# Reading a nanobody interface, round by round

The target is Activator of Hsp90 ATPase homologue 1/2-like C-terminal domain-containing protein.

Target sequence: MAKIKVEPGKLEILVEREFEAPRELVFKALTHPELYAQWVGPRGFSTTIETFEPRNGGFWRFIQKDQEDNEFVFHGVYHEVSPERIISTFEFEGLPEPGHVLLDTLKLKELPGNRTKLTDQSVFQSVEDRDGMMQSGMEQGIDESYERLDELLEKLKK

Starting nanobody, numbered sequentially rather than by an antibody scheme: QVQLQESGGGLVQPGSSLRLSCAASGFTFSDYSMHWVRQAPGKGPEWVSIIKDDGITTNYATSVKGRFSISRDNPSKTLYLQMNSLRPEDSAVYYCARGGWWALIALFMNDDSDYRGQGTQVTVSS

Folding the sequences together gives this model.
Amino acid sequence: MAKIKVEPGKLEILVEREFEAPRELVFKALTHPELYAQWVGPRGFSTTIETFEPRNGGFWRFIQKDQEDNEFVFHGVYHEVSPERIISTFEFEGLPEPGHVLLDTLKLKELPGNRTKLTDQSVFQSVEDRDGMMQSGMEQGIDESYERLDELLEKLKK
Amino acid sequence: QVQLQESGGGLVQPGSSLRLSCAASGFTFSDYSMHWVRQAPGKGPEWVSIIKDDGITTNYATSVKGRFSISRDNPSKTLYLQMNSLRPEDSAVYYCARGGWWALIALFMNDDSDYRGQGTQVTVSS
């Protein structure tokens, strides 16, 4: 289960999750498009990677479809990609007004027993945007995505 | 415990006007931007308008700009949509929604939520 922290009046959402896999394997699942597409998103969604350049200055764009073929398109830019930290932007293209972007900082820490601690900080441009993201069902979507990641990591360890 | 209840819909002829209301409770209404969103049968949700918490800053979808006017009364915790010069293509269930731009993701990705009311039907028929 992911631990999610949202304090009133702050611009951030903090997420923590532990995985039963070495950091290099978790990093691979975050940075290889054929792996990323298998786990990202809530259950019942499929992901098509259009562009995926997980490197400093690279661009990413993917399309998620629900079971009714509704499309949800996201994109961003990577500022930093390393085994211990990924810094990127994130924007949903379906909003009526462009430019509502968050800055995402994801960290991976090695734990004893070939395990990994993931922490993810999302910083929004306003408290209203942050609160709106929380209203979107983000918490369940995060848990379902990370459960899919658990399943993928177990397959990769074999 | 956010509660939103839309009202004021009906069956009208083209060119008519309607005024929709959205009664809000369970949150500090004056702290939030509010939206109107509509959904026609067999189509996905369509954003209609936003009004910021200041009651002044507004924006509209191109399809309704100049015909619709969004307003709010913070003391009574009520959001309004004045719809003038109605057209058959305006026929839809209209929903109010709380929050900023990111809150619209809940409506677009998940229509089973407390972030909107049950809606009010507007039917424009000649």
């Amino acid at each position: 289960m992911a631990k999610i922290k949202v304090e009133p009046g702050k611009l951030e959402i903090l997420v923590e999750r532990e995985f039963e896999a070495p950091r290099e394997l978790v990093f691979k699942a975050l940075t290889h498009p054929e792996l990323y597409a298998q786990w990202v998103g809530p259950r019942g969604f499929s992901t098509t990677i259009e562009t995926f350049e997980p490197r400093n200055g690279g661009f990413w764009r993917f399309i998620q479809k629900d079971q009714e073929d509704n499309e949800f398109v996201f994109h961003g830019v990577y500022h930093e990609v390393s085994p211990e930290r990924i810094i990127s932007t994130f924007e949903f293209e379906g909003l009526p007004e462009p430019g509502h972007v968050l800055l995402d900082t994801l960290k991976l820490k090695e734990l004893p027993g070939n395990r990994t601690k993931l922490t993810d900080q999302s910083v929004f441009q306003s408290v209203e945007d942050r609160d709106g993201m929380m209203q979107s069902g983000m918490e369940q979507g995060i848990d379902e995505s990370y459960e899919r990641l658990d399943e993928l990591l177990e397959k990769l360890k074999k | 415990q956010v509660q939103l209840q839309e009202s004021g819909g009906g069956l009208v002829q083209p060119g008519s006007s309607l005024r929709l209301s959205c009664a809000a409770s369970g949150f500090t209404f004056s702290d939030y931007s509010m939206h109107w969103v509509r959904q026609a049968p067999g189509k996905g949700p369509e954003w209609v308008s936003i009004i910021k918490d200041d009651g002044i800053t507004t924006n509209y979808a191109t399809s309704v700009k100049g015909r619709f006017s969004i307003s709010r009364d913070n003391p009574s915790k009520t959001l309004y949509l004045q719809m003038n010069s109605l057209r058959p293509e305006d026929s839809a269930v209209y929903y109010c929604a709380r929050g900023g731009w990111w809150a619209l993701i809940a409506l677009f990705m998940n229509d089973d939520s407390d972030y909107r009311g049950q809606g009010t039907q507007v039917t424009v028929s000649s």

All structures here, and all verdicts on whether binding rises, falls or holds, are computed rather than measured.

## CDR3 and the target's helical face

What does G99L/Y115L, at the two ends of the binder's CDR3 loop, do? Computed binding drops sharply, and the starting sequence remains the working design. Binder G99 grazes target E128 and Q135, while Y115 rests against Q135. With both leucines, the model cannot place the binder reliably, perhaps because position 99 has no room for a side chain.

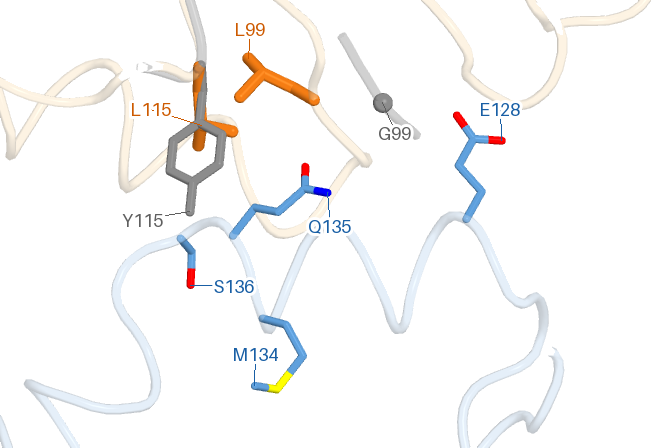
G99L/Y115L near target E128 and Q135, with old side chains gray, new ones orange and target residues blue. Here and below, any dashes link polar atoms that lie close in one sampled model; only those that persist from model to model count as bonds in the text.

Does removing a CDR3 charge with D112N matter? Predicted binding is essentially unchanged, and the substitution is not kept. Neither aspartate nor asparagine holds a steady contact with the target here.

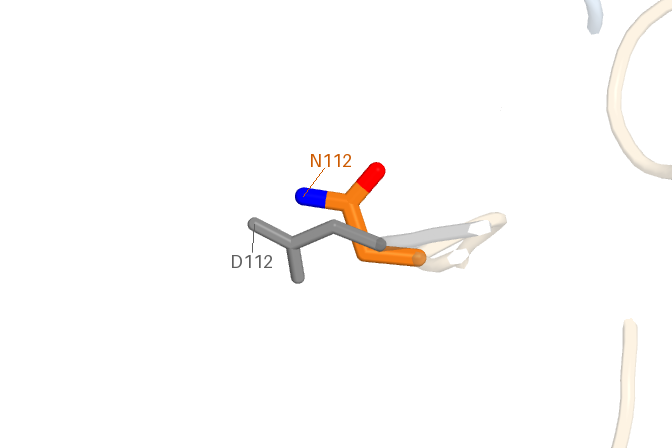
D112N, with no target residue near enough to be drawn.

How does Y32F/F108V, spanning CDR1 and CDR3, fare? The calculation disfavors it. Binder residue 32 stays at the fringe, near target E128, while residue 108 trades target F92 for F72, both on strands. Valine may cover this aromatic patch less well, but the lost tyrosine hydroxyl could also count.

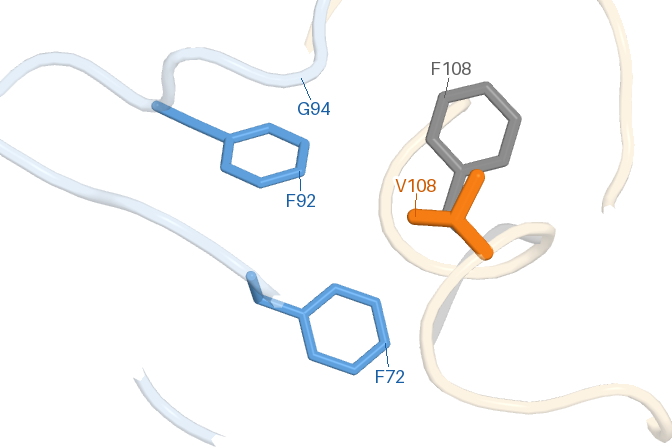
F108V beside target F72, F92 and G94.

What about two small additions to CDR3, G99A/A106S? By the model, this variant is much less likely to bind. Binder A106 originally sits against target S136, and the variant has no dependable placement. Even a methyl at 99 may crowd the loop, though the serine could share responsibility.

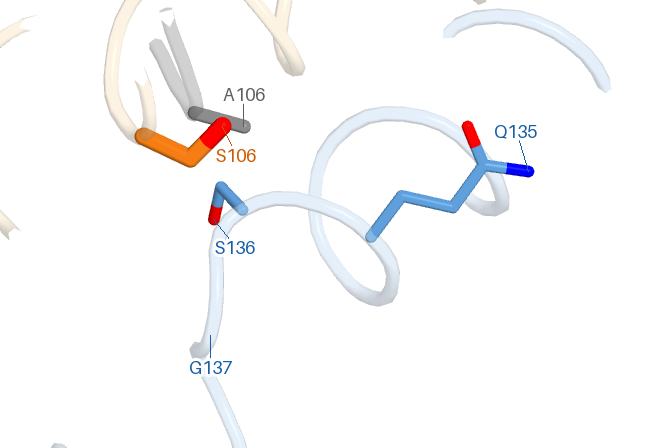
A106S beside target Q135, S136 and G137.

## The middle of CDR3 and its neighbors

What happens when W102F shrinks a ring in CDR3? Computed binding holds about level, and the working design keeps tryptophan. Phenylalanine gives up target F90, E91 and F92 but retains H100, F124, D129, G132 and M133, while binder I105 gains M133. The full reach of tryptophan therefore seems dispensable.

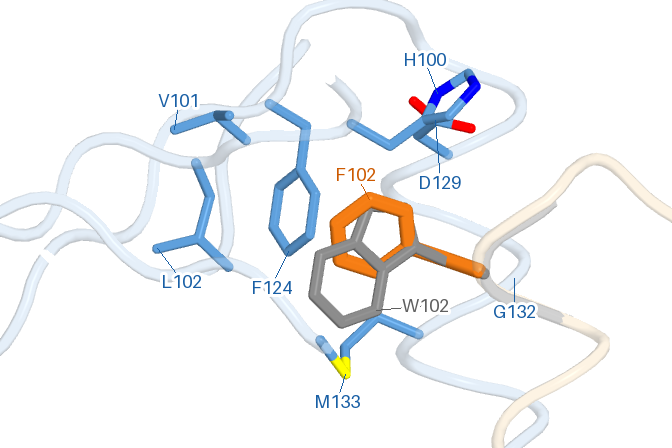
W102F among target H100, F124, D129 and M133.

And D53K/W102G, which reverses a CDR2 charge and removes that ring altogether? Predicted binding is greatly reduced, with no trustworthy bound structure. Binder D53 has no steady partner, whereas W102 lies between the target's helix, loops and strand residues. Emptying that space is the likelier cause, although this round does not isolate it.

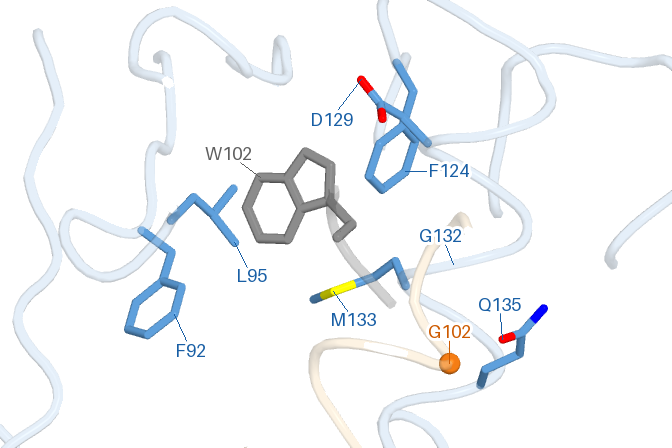
W102G laid onto the earlier pose, near target F92, F124 and M133.

How does the model respond to trimming two CDR3 side chains with R98T/A106G? It finds binding about as likely as before, so neither is carried forward. Binder residue 98 still only brushes target Q135. Glycine loosens the contact with target S136, while binder L104 picks up target L95, so losses and gains may cancel.

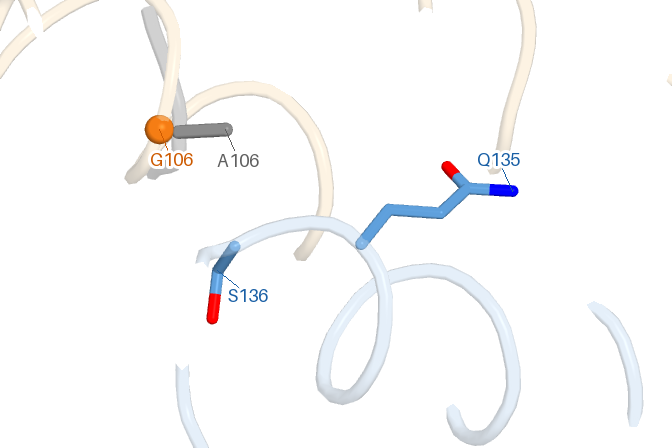
A106G next to target Q135 and S136.

What follows from G99R/Y115W at the ends of CDR3? Computed binding falls steeply. The original residues sit by target E128 and Q135, but their replacements yield no reliable complex. All three variants that replace binder G99 share this fate, suggesting a need for glycine, although each carries a second substitution.

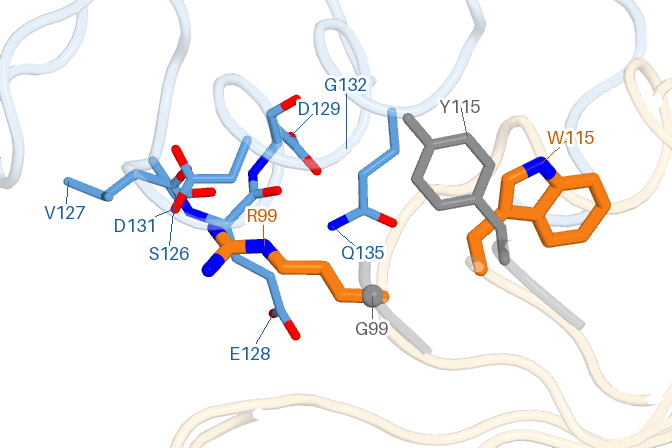
G99R/Y115W laid onto the earlier pose, near target E128, D131 and Q135.

What if W101V/A103Y moves the aromatic bulk along CDR3? The calculation strongly disfavors it and finds no convincing placement. Binder W101 normally lies against target loop residues P96, E97 and H100, hydrogen bonding to the latter two, and binder A103 meets target G132. Valine cannot supply the ring or its hydrogen bond donor, and tyrosine may be too large so near the helix.

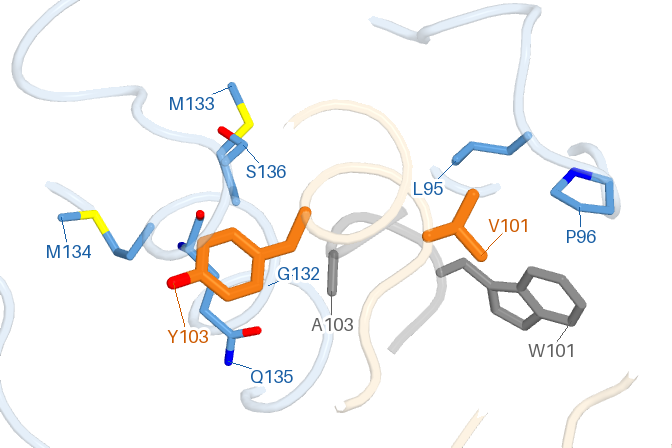
W101V/A103Y laid onto the earlier pose, near target P96, G132 and S136.

What does G100P do to the same loop? Predicted binding is far lower, and the bound arrangement becomes uncertain. Binder G100 only skims target E128 and D129, so lost contacts explain little. Proline restricts the backbone and adds a ring, either of which could disturb the fit.

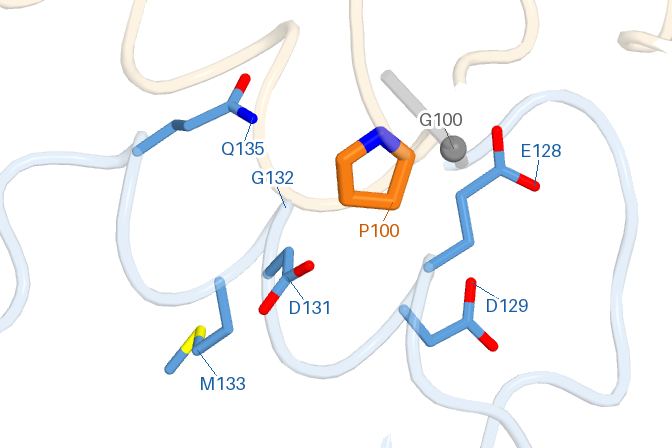
G100P laid onto the earlier pose, near target E128, D129 and G132.

## Around target S136 and F92

How does A106G/D111N, further along CDR3, turn out? Computed binding goes up, and this becomes the working design. Glycine again eases away from target S136 as binder L104 gains target L95. Residue 111 has no steady partner in either form. Binder W101 loses its hydrogen bond to target E97, and W102 loses target E91 and G132, so the contacts do not readily explain the gain. Since A106G made no difference alongside R98T, the credit belongs to the pair.

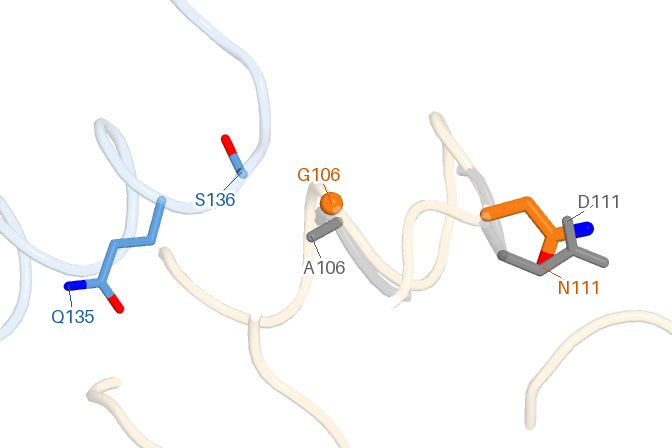
A106G/D111N with target Q135 and S136.

What comes of W102F/G106L on this new background? Predicted binding is reduced. Leucine reaches target M133 and M138, but phenylalanine lets go of target F90 and F92, and target Q135 loses both a hydrogen bond from binder R98 and its packing with Y115. W102F alone was neutral earlier, which hints that bulk at 106 shifts the loop, without proving it.

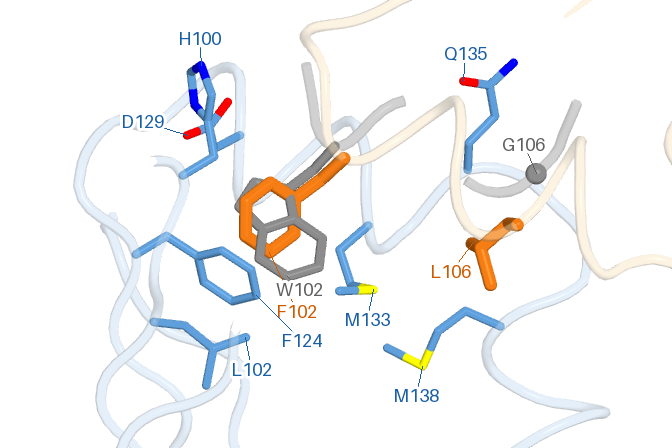
W102F/G106L among target H100, F124, M133 and M138.

Where does I105P/F108N lead? The variant is far less likely to bind, by the model, which cannot settle on a complex. Both original CDR3 side chains lean on target F92. Proline may distort the backbone, while polar asparagine is probably a poor partner for that hydrophobic ring.

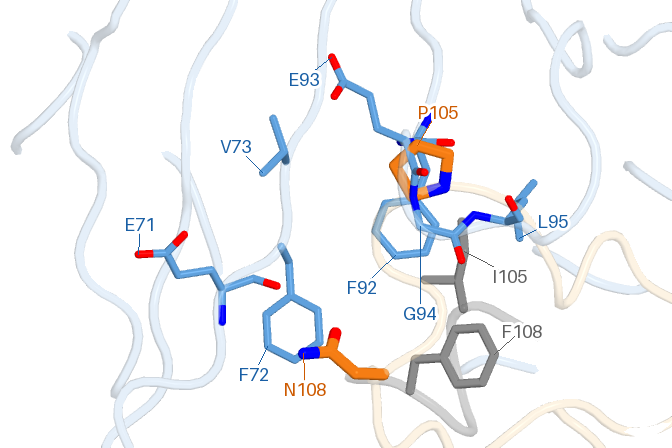
I105P/F108N laid onto the earlier pose, near target F72, F92 and L95.

Does moving a negative charge by one position, with N111D/D112N, make a difference? The calculation favors it, and the working design takes both substitutions, restoring the original D111. That residue still lacks a steady contact, but N112 now lightly meets target Q135, S136 and G137. Binder I105 gains target S136 as F108 leaves F92. A neutral amide may suit this end of the helix, though D112N alone did little in the starting design.

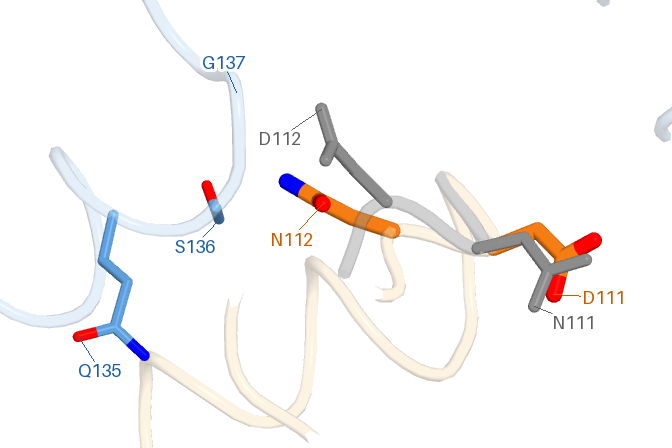
N111D/D112N near target Q135, S136 and G137.

## The pocket by target H100, F124 and M133

What happens when W102M replaces the ring with a flexible chain? Predicted binding improves greatly, and methionine joins the working design. It keeps contact with target H100, F124, D129, G132 and M133 while giving up target F90, F92 and L102.

The backbones of binder M102 and A103 now hydrogen bond to target S136, W101 regains its bond to E97, and I105 reaches M133. Binder S33 loses its backbone bond to target E128, and A103 leaves G132. A slimmer hydrophobic side chain plausibly fills the pocket while letting the loop settle against S136.

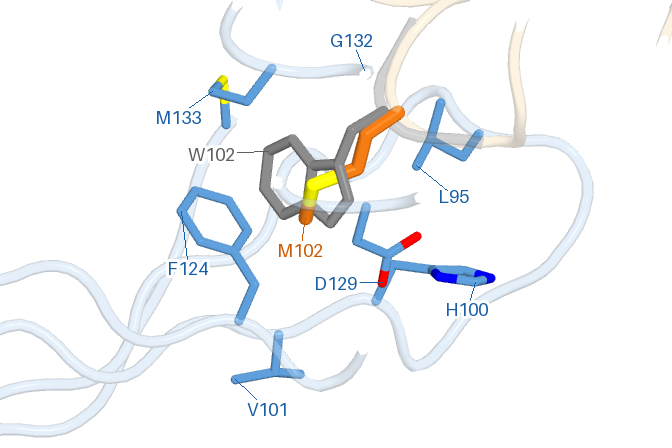
W102M among target H100, F124, D129 and M133.

And M102Y at the same position? Computed binding goes down by a wide margin, so methionine stays. Tyrosine keeps the pocket contacts, adds target L95 and hydrogen bonds to the backbone of target H100, while binder S33 recovers its backbone bond to E128. However, binder residues 102, 103 and 106 all lose their backbone bonds to target S136. The rigid ring seems to fit the pocket at the expense of the loop's seating.

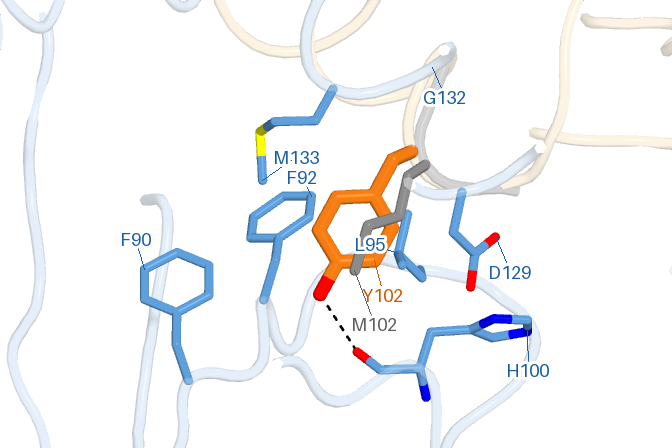
M102Y among target F92, L95, H100 and M133.

## The interface as a whole

The best design by prediction carries W102M/A106G/D112N, with a confidently modelled interface and computed binding far above the start.

Its sequence: QVQLQESGGGLVQPGSSLRLSCAASGFTFSDYSMHWVRQAPGKGPEWVSIIKDDGITTNYATSVKGRFSISRDNPSKTLYLQMNSLRPEDSAVYYCARGGWMALIGLFMNDNSDYRGQGTQVTVSS

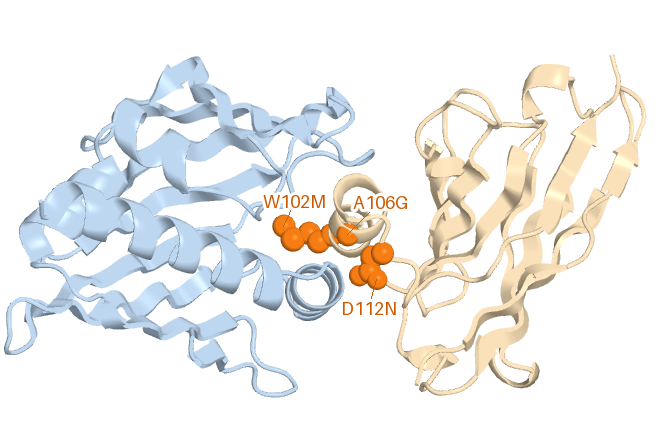
The final complex, with the target pale blue, the binder pale orange and side chains that differ from the start as orange spheres.

The predictions favor a CDR3 whose backbone hydrogen bonds to target S136 through binder positions 102, 103 and 106. The clearest preference is for flexible, hydrophobic methionine at 102 over tryptophan or tyrosine. Small residues at 103 and 106 and asparagine at 112 accompany it, with support only from paired substitutions.

Around this core, the modelled binder sets aromatic W101 against target P96, E97 and H100, with W47 and L104 also on P96. Hydrophobic I105 covers target F92 and M133, and M109 meets F45, F72 and F74. Polar binder residues hold the helix: S33 and K52 engage E128, R98 and N112 bond to Q135 alongside the ring of Y115, and N110 bonds to S136. Several of these positions are never varied, so their roles rest on the structure alone.

The calculations argue against proline at binder position 100 and, less directly, against replacing G99, adding bulk at 103 or 106, or stripping the large hydrophobic side chains from 101, 102, 105 and 108.